Substitutions in a minibinder against a Paenibacillus GNAT family acetyltransferase

The target is a GNAT family acetyltransferase from Paenibacillus, or possibly one domain of it: MNIRPIQPSDNSAIEQVIRECLIEFGGNREGLAWADESMRDLYSYYNEADNRAYWIVEESGTVLGGCGIAPFAGSEQVCELQKMYLISATRGTGIAAELLQTALAFAGQHYKQCYLETLQTMGAANRFYNKHGFTALKEPFGGSEHFACDAWYIKDLFCFS

The starting design is a 63-residue minibinder: KKYYLSTPSYEEVKSMTKEEYLETAKLFIEALAEVEDEEDRARLLRMFKHLIENYARYLKENQ

Computed backbone of the complex, before any changes:
């Protein structure tokens, strides 16, 4: 399995993976990523600025999932970890941790904190983020557009010379 | 050379050798000595506190 930046040819495949994951967890509704306009062209959204990026997990040309980093609510200091989904076949391979570390390395070059929103019912996701040094928040950061999310996490980042 | 620090989890600290822990602590100390911005200092202090607490927890659980 390989992690690489998104290409235009990935748009349809990654959208399908994300939507299938959302359906599996009951997240196919308003106030979640399901309704995001960027879903149809993730490449263009994440390539609009140098402080955005999306990575694809693939094997032999098959898209298995991905995740992205973008400014949270237009902040230059807080990014959001977005659309982190992988097909079930990737479980137990360690690729989710590798994908997260790729995203956090990028985030550390541009931002001071990484924020994310999810659902309390996604137990595996909540355990995963806690395991990787994210701290649960009692309420969302201001400016959140995913109003159906009920679990929020933050991780501090610092870069120095 | 740039250094990247982030909030360490218990699992990350548990997997460190003593040498790796001391090196990480040294990097936090160096960053704290250089930082001038109050918000950056607060973030570094929170991160360093987590490192120390998690290492202390690790030592207690492995007595």
């Amino acid at each position: 399995m390989n992690i690489r930046p998104i290409q235009p040819s990935d748009n349809s495949a990654i959208e399908q993976v994300i939507r299938e994951c959302l359906i599996e967890f009951g997240g196919n509704r308003e106030g979640l990523a399901w309704a995001d306009e960027s879903m149809r062209d993730l490449y263009s959204y994440y390539n609009e600025a140098d402080n955005r990026a999306y990575w694809i997990v693939e094997e032999s040309g098959t898209v298995l999932g991905g995740c992205g980093i973008a400014p949270f609510a237009g902040s230059e200091q807080v990014c959001e970890l977005q659309k982190m989904y992988l097909i079930s076949a990737t479980r137990g391979t360690g690729i989710a941790a590798e994908l997260l570390q790729t995203a956090l390395a990028f985030a550390g070059q541009h931002y001071k904190q990484c924020y994310l929103e999810t659902l309390q019912t996604m137990g595996a996701a909540n355990r995963f983020y806690n395991k990787h040094g994210f701290t649960a928040l009692k309420e969302p950061f201001g400016g959140s557009e995913h109003f159906a999310c009920d679990a929020w996490y933050i991780k501090d980042l610092f870069c120095f010379s | 050379k740039k250094y990247y620090l982030s909030t360490p989890s218990y699992e990350e600290v548990k997997s460190m050798t003593k040498e790796e822990y001391l090196e990480t602590a040294k990097l936090f100390i160096e960053a704290l000595a250089e930082v001038e911005d109050e918000e950056d200092r607060a973030r570094l202090l929170r991160m360093f506190k987590h490192l120390i607490e998690n290492y202390a927890r690790y030592l207690k659980e492995n007595q």

The site centers on the target's C-terminal strand, K155 to F160, flanked by the regions around G108, K112 and K131. The binder lays its own strand alongside, with backbone hydrogen bonds from Y3 to target F160, L5 to target F158, and the loop residue T7 to target D156. Binder A31, L44 and M47 cover the phenylalanines, while D40 and R46 form salt bridges with target K112 and D156, respectively. Throughout, residues numbered up to 63 are the binder's and higher numbers are the target's.

All structures and binding effects here are computed, and only experiments could confirm them. Each round alters the best design so far, called the reference, and is judged against it.

Round 1 tries L5N+S9E+E39S. L5 pairs with target F158 and rests against F160, loop residue S9 hydrogen bonds to the K131 backbone and touches H132, and E39 in helix 3 has no consistent contact. The variant is predicted to bind worse, and the model cannot place it reliably. Putting a polar asparagine beside an aromatic ring is a plausible cause, though the three effects cannot be separated.

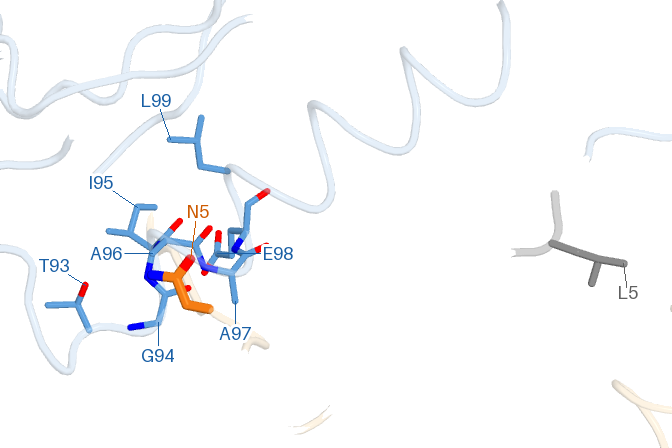
L5N, with the variant overlaid on the earlier pose near target T93 to L99; in close-ups the old side chain is gray, the new one orange and target residues blue. Each close-up shows one of several predicted models, with close polar atoms joined by dashes; only those that persist from model to model count as bonds in the text.

Round 2 makes N54L in helix 3, where the asparagine has no lasting contact with the target. Predicted binding is stronger, and this becomes the reference. The leucine does not engage the target either, so contacts do not explain the gain. Leucine favors helices more than asparagine does and may steady the binder's fold.

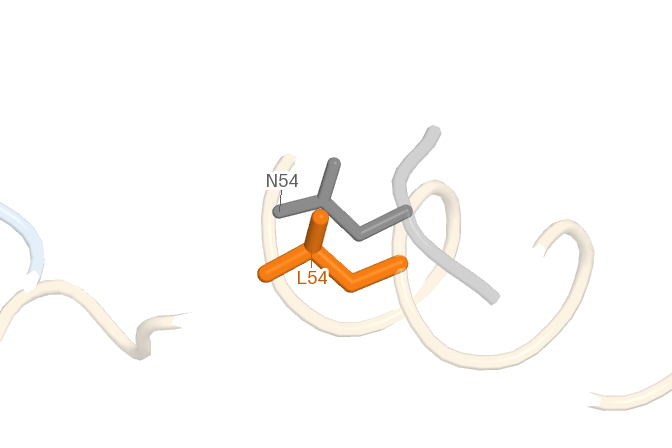
N54L, with no target residue close enough to draw.

Round 3 is T7I. The threonine lies against target K155 and hydrogen bonds with both K155 and the D156 backbone. By the model, the variant is far less likely to bind. No dependable pose emerges, but isoleucine replaces a hydroxyl with extra hydrocarbon, which probably suits this polar spot poorly.

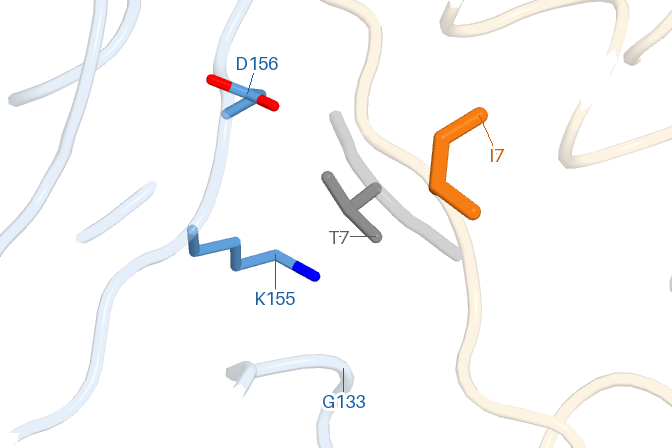
T7I beside target G133, K155 and D156.

In round 4, R43F changes a helix 3 arginine that contacts target K112 and D156 and hydrogen bonds to the L157 backbone. Its positive charge sits close to that of K112. The substitution is predicted to destabilize the complex greatly, leaving the binder's position uncertain. Phenylalanine cannot donate that hydrogen bond or complement D156, which may outweigh any relief from charge repulsion.

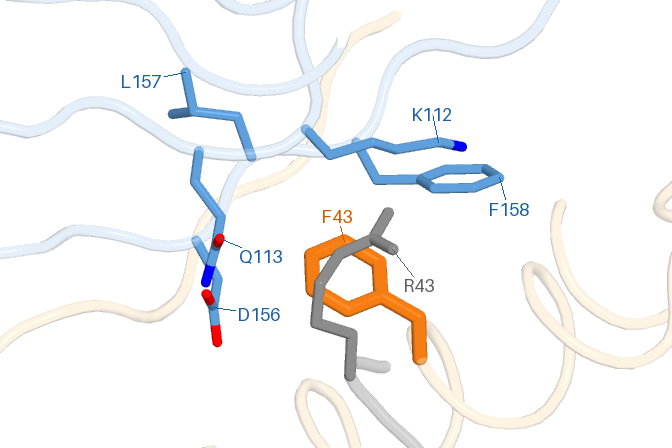
R43F among target K112, Q113, D156, L157 and F158.

Round 5 tests T7K, at the threonine bonded to target K155 and D156. Predicted binding is weaker, with no trustworthy pose to inspect. Lysine is polar, but it is probably too long to reproduce threonine's close hydrogen bonding, and it brings a positive charge toward K155.

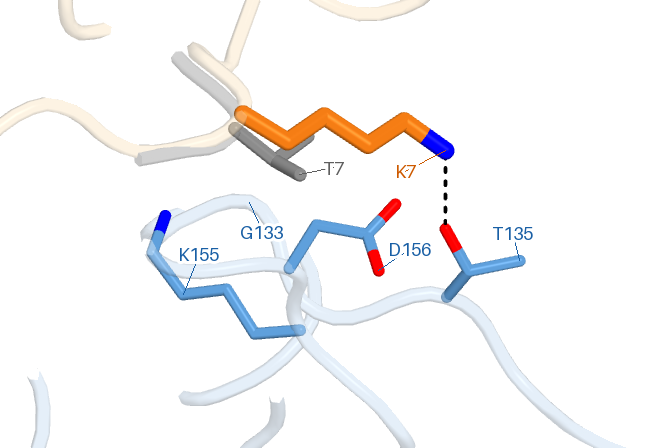
T7K with target G133, T135, K155 and D156.

Round 6 combines K2R+S9A. K2, just before the binder's strand, touches target C159, and S9 meets the K131 backbone and H132. The pair is predicted to bind much worse, and its new contacts are unresolved. Losing the serine hydroxyl looks more disruptive than exchanging two positive residues, but neither change is tested alone.

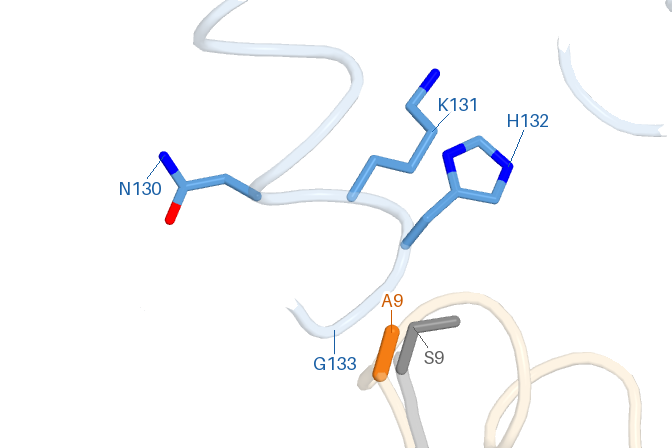
S9A next to target N130, K131, H132 and G133.

Round 7 introduces Y4H+A31I. On the strand, Y4 lies against target G108, Q109 and C159, while A31 in helix 2 sits against F158 and F160. Binding becomes much less likely by the model, which settles on no clear arrangement. Isoleucine might crowd the phenylalanines, histidine might give up useful nonpolar surface, or both.

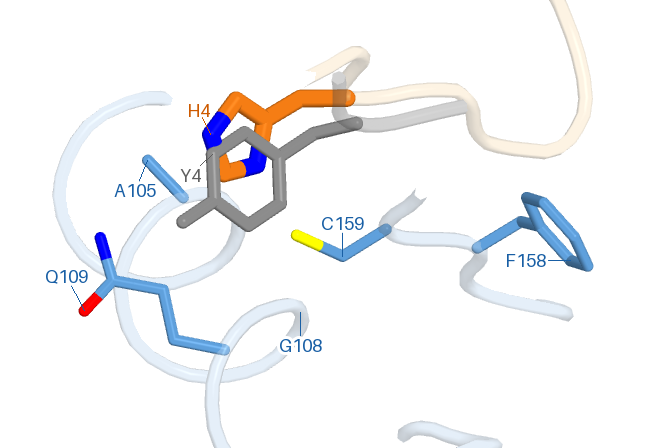
Y4H facing target A105, G108, Q109, F158 and C159.

Round 8 applies T7I+S15N, changing the threonine at target K155 and D156 along with a helix 1 serine that has no regular partner. The variant is predicted to bind worse and cannot be placed with confidence. The missing threonine hydroxyl is again a likely cause. Contacts do not explain why the drop is milder than with T7I alone.

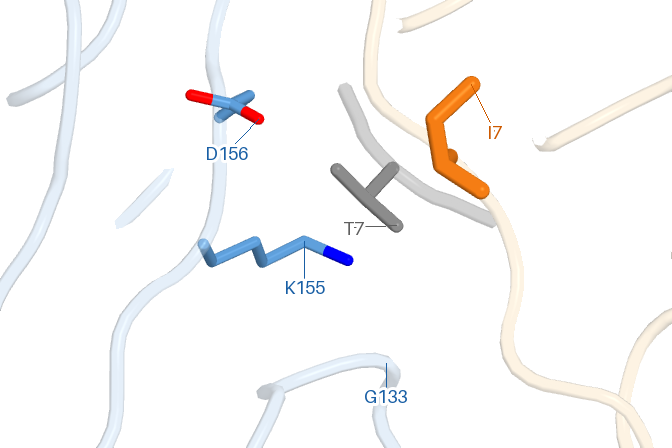
T7I near target G133, K155 and D156.

Round 9 brings P8N+H50Q. Loop residue P8 only grazes target G133, and H50 in helix 3 holds no contact. Together they are predicted to stabilize the complex, and both are kept. N8 and Q50 touch no more than their predecessors, but other contacts shift: binder S6 hydrogen bonds to K155, S9 moves its packing from H132 to K131, and E12 meets H132. Removing the proline may let the loop settle differently, although Q50 could also contribute.

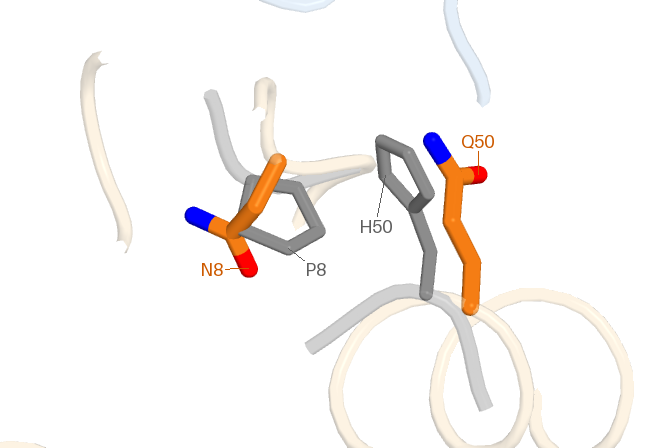
P8N and H50Q, with no target residue within drawing distance.

Round 10 is Y4M. In the current reference, this tyrosine hydrogen bonds to target Q109 and leans on Q109 and C159. The variant is predicted to bind better and takes over as the reference. M4 instead contacts L104 and A105 on the target helix. Binder Y3 also picks up S161, while the S6 bond to K155 and an M47 contact with L157 disappear. A flexible, nonpolar methionine seems to reach a hydrophobic patch that the rigid ring misses.

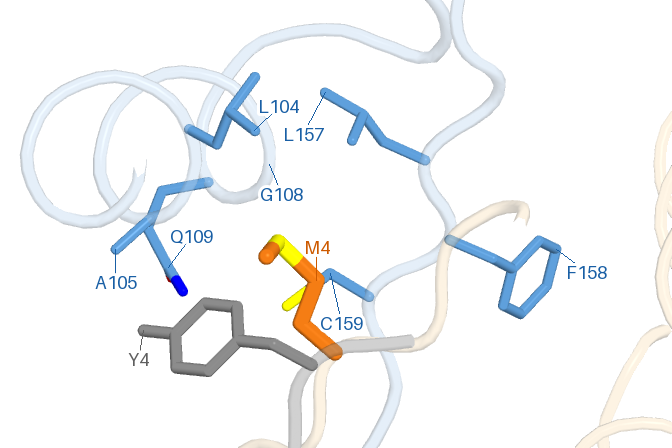
Y4M with target L104, A105, G108, Q109 and L157 to C159.

Round 11 pairs S15A+E34K. S15 has no persistent contact, and E34 in helix 2 just brushes target F160 and S161. This design is more likely to bind, by the model, so both substitutions carry forward. K34 now hydrogen bonds to the S161 backbone, while A15 stays out of the interface. Lysine can donate a bond to backbone oxygen where glutamate cannot, a plausible benefit, though alanine may also help helix 1.

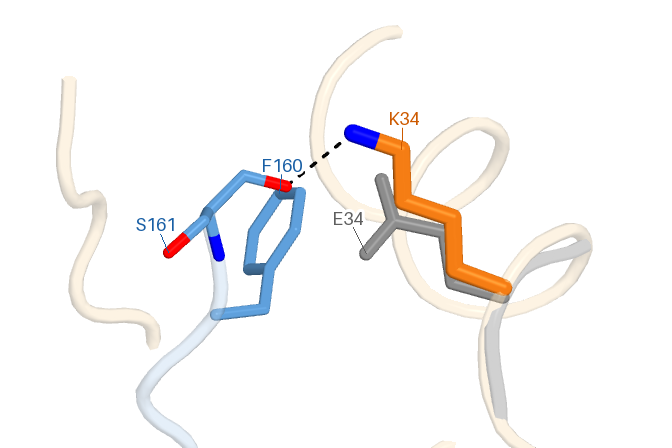
E34K beside target F160 and S161.

Round 12 makes K18E+F28Y+L45I, the first two in helix 2 and the third in helix 3. None of the old residues has a steady target partner. Predicted binding strengthens, and all three join the reference. The new residues have no such partners either, and binder E11 loses its contact with K131. The interface does not account for this gain, which may arise within the binder's fold.

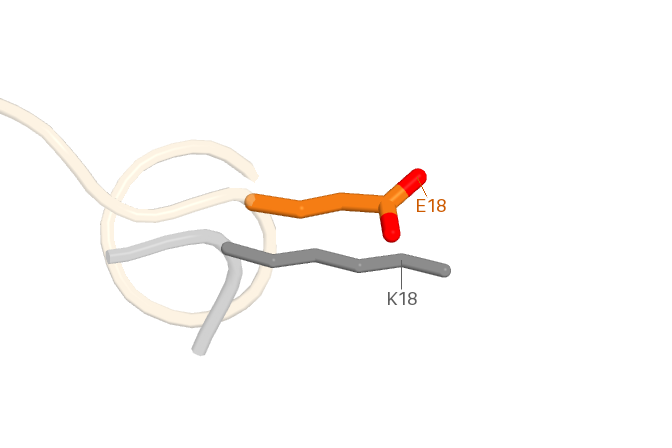
K18E, with no target residue near enough to show.

Round 13 tries S6H+K34E. S6 on the strand lightly touches target K155, D156 and L157, and K34 bonds to the S161 backbone. The result is much weaker predicted binding. H6 packs and hydrogen bonds with K155, and M4 adds a contact with G108, but E34 only skims F160 and S161. Losing the lysine's bond may outweigh those additions, or the histidine may carry a cost of its own.

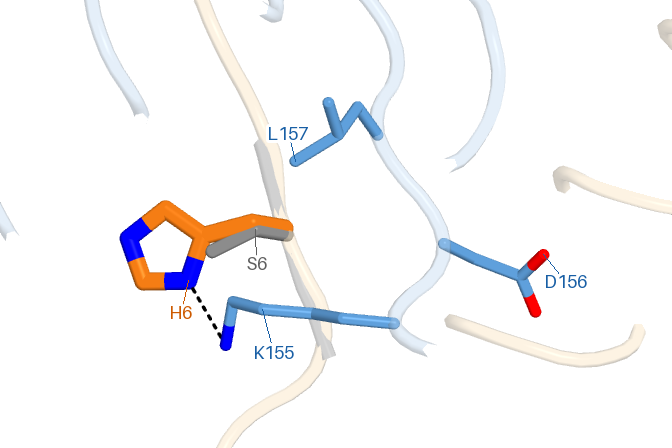
S6H alongside target K155, D156 and L157.

In round 14, K34N+M47E replaces the lysine bonded to target S161 and a helix 3 methionine lying across D156, L157 and F158. The pair is predicted to destabilize the complex severely, and no reliable binding mode is found. Glutamate would put a negative charge near D156 and against an aromatic ring, while asparagine may be too short to reach S161.

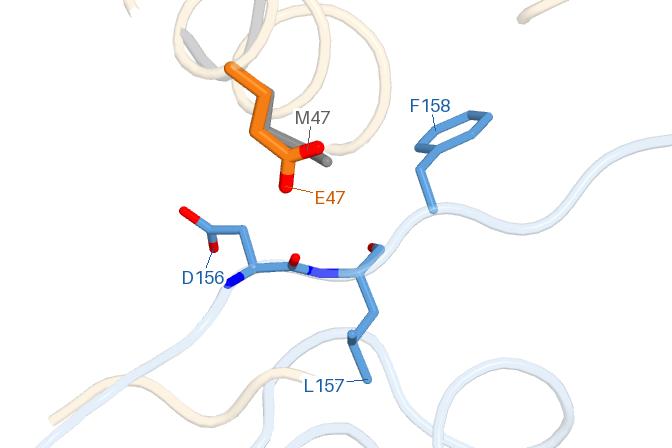
M47E, with the variant overlaid on the earlier pose, near target D156, L157 and F158.

Round 15 tests L27R+K34L+L44F. L27 in helix 2 touches target F160, K34 bonds to S161, and L44 in helix 3 touches F158. This variant is predicted to bind far worse. R27 leaves the interface, L34 rests on F160 without the hydrogen bond, and F44 contacts both phenylalanines. Elsewhere, binder M4 and S6 reach L157, but T7 loses a bond to the G133 backbone and E30 loses F160. Added charge and bulk around the rings may disturb the fit despite the new packing.

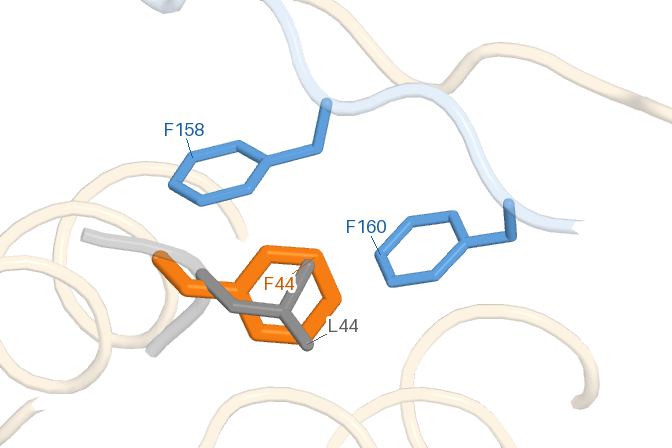
L44F against target F158 and F160.

Round 16 is T7A+N8F+K34E. T7 hydrogen bonds with target G133, K155 and D156, N8 is in marginal contact with G133, and K34 bonds to S161. By the model, binding is far less likely. A7 keeps the main-chain bonds to K155 and D156 but loses the G133 bond and the packing on D156. F8 gains nothing, E34 lacks the S161 bond, and binder E30 comes away from F160. The lost hydrogen bonds are the likeliest explanation, though their shares are unknown.

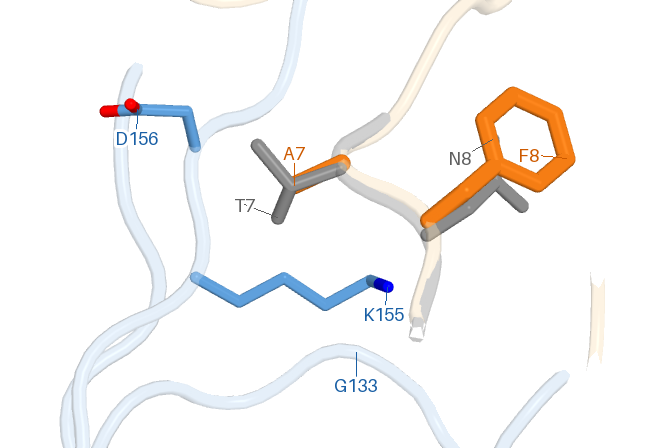
T7A and N8F with target G133, K155 and D156.

Round 17 applies L5V+T7V+L44I. L5 pairs with target F158 and touches F160, T7 bonds to G133, K155 and D156, and L44 lies on F158. Predicted binding is much weaker. I44 still touches F158, but the strand is displaced: V5 meets A105, G108 and C159, V7 meets Q101 and L104, and neither keeps its backbone pairing. Binder S9 also loses K131. Valine is shaped like threonine without the hydroxyl, so this fits a role for that group, although the two leucine replacements could also drive the shift.

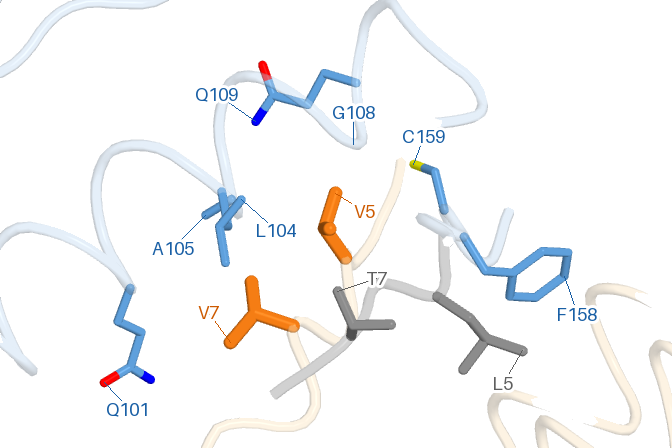
L5V and T7V, with the old binder overlaid on the new pose, near target Q101, L104, A105, G108, Q109, F158 and C159.

The best design overall is the reference from round 12, carrying Y4M+P8N+S15A+K18E+F28Y+E34K+L45I+H50Q+N54L. It is predicted to bind far better than the start, and its interface is modelled with confidence.

Its sequence is: KKYMLSTNSYEEVKAMTEEEYLETAKLYIEALAKVEDEEDRARLIRMFKQLIELYARYLKENQ

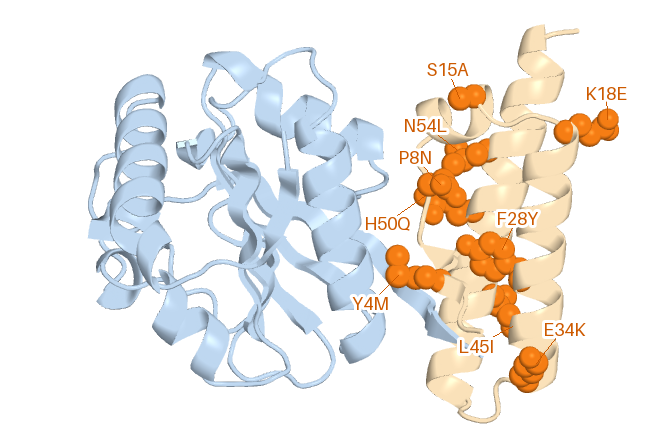
The whole final complex, with the target pale blue, the binder pale orange and side chains that differ from the start as orange spheres.

For this target, the predictions favor a binder that pairs with the C-terminal strand through the backbone of positions 3, 5 and 7. Threonine is preferred at 7, probably for its compact shape and hydroxyl, since every variant with isoleucine, lysine, alanine or valine there has weaker predicted binding. Single substitutions also support methionine at 4, reaching target L104 and A105, and arginine over phenylalanine at 43, bonding to the L157 backbone.

With less certainty, because the evidence comes from combined substitutions, the predictions favor serine at 9 and lysine at 34 as hydrogen bond donors to the target backbone. They also favor a nonpolar cover of L5, L27, A31, L44 and M47 around target F158 and F160. Positions outside the interface, such as 54, offer room for predicted gains. The changes to avoid are adding charge, polarity or bulk to that cover and trading established hydrogen bonds for extra packing.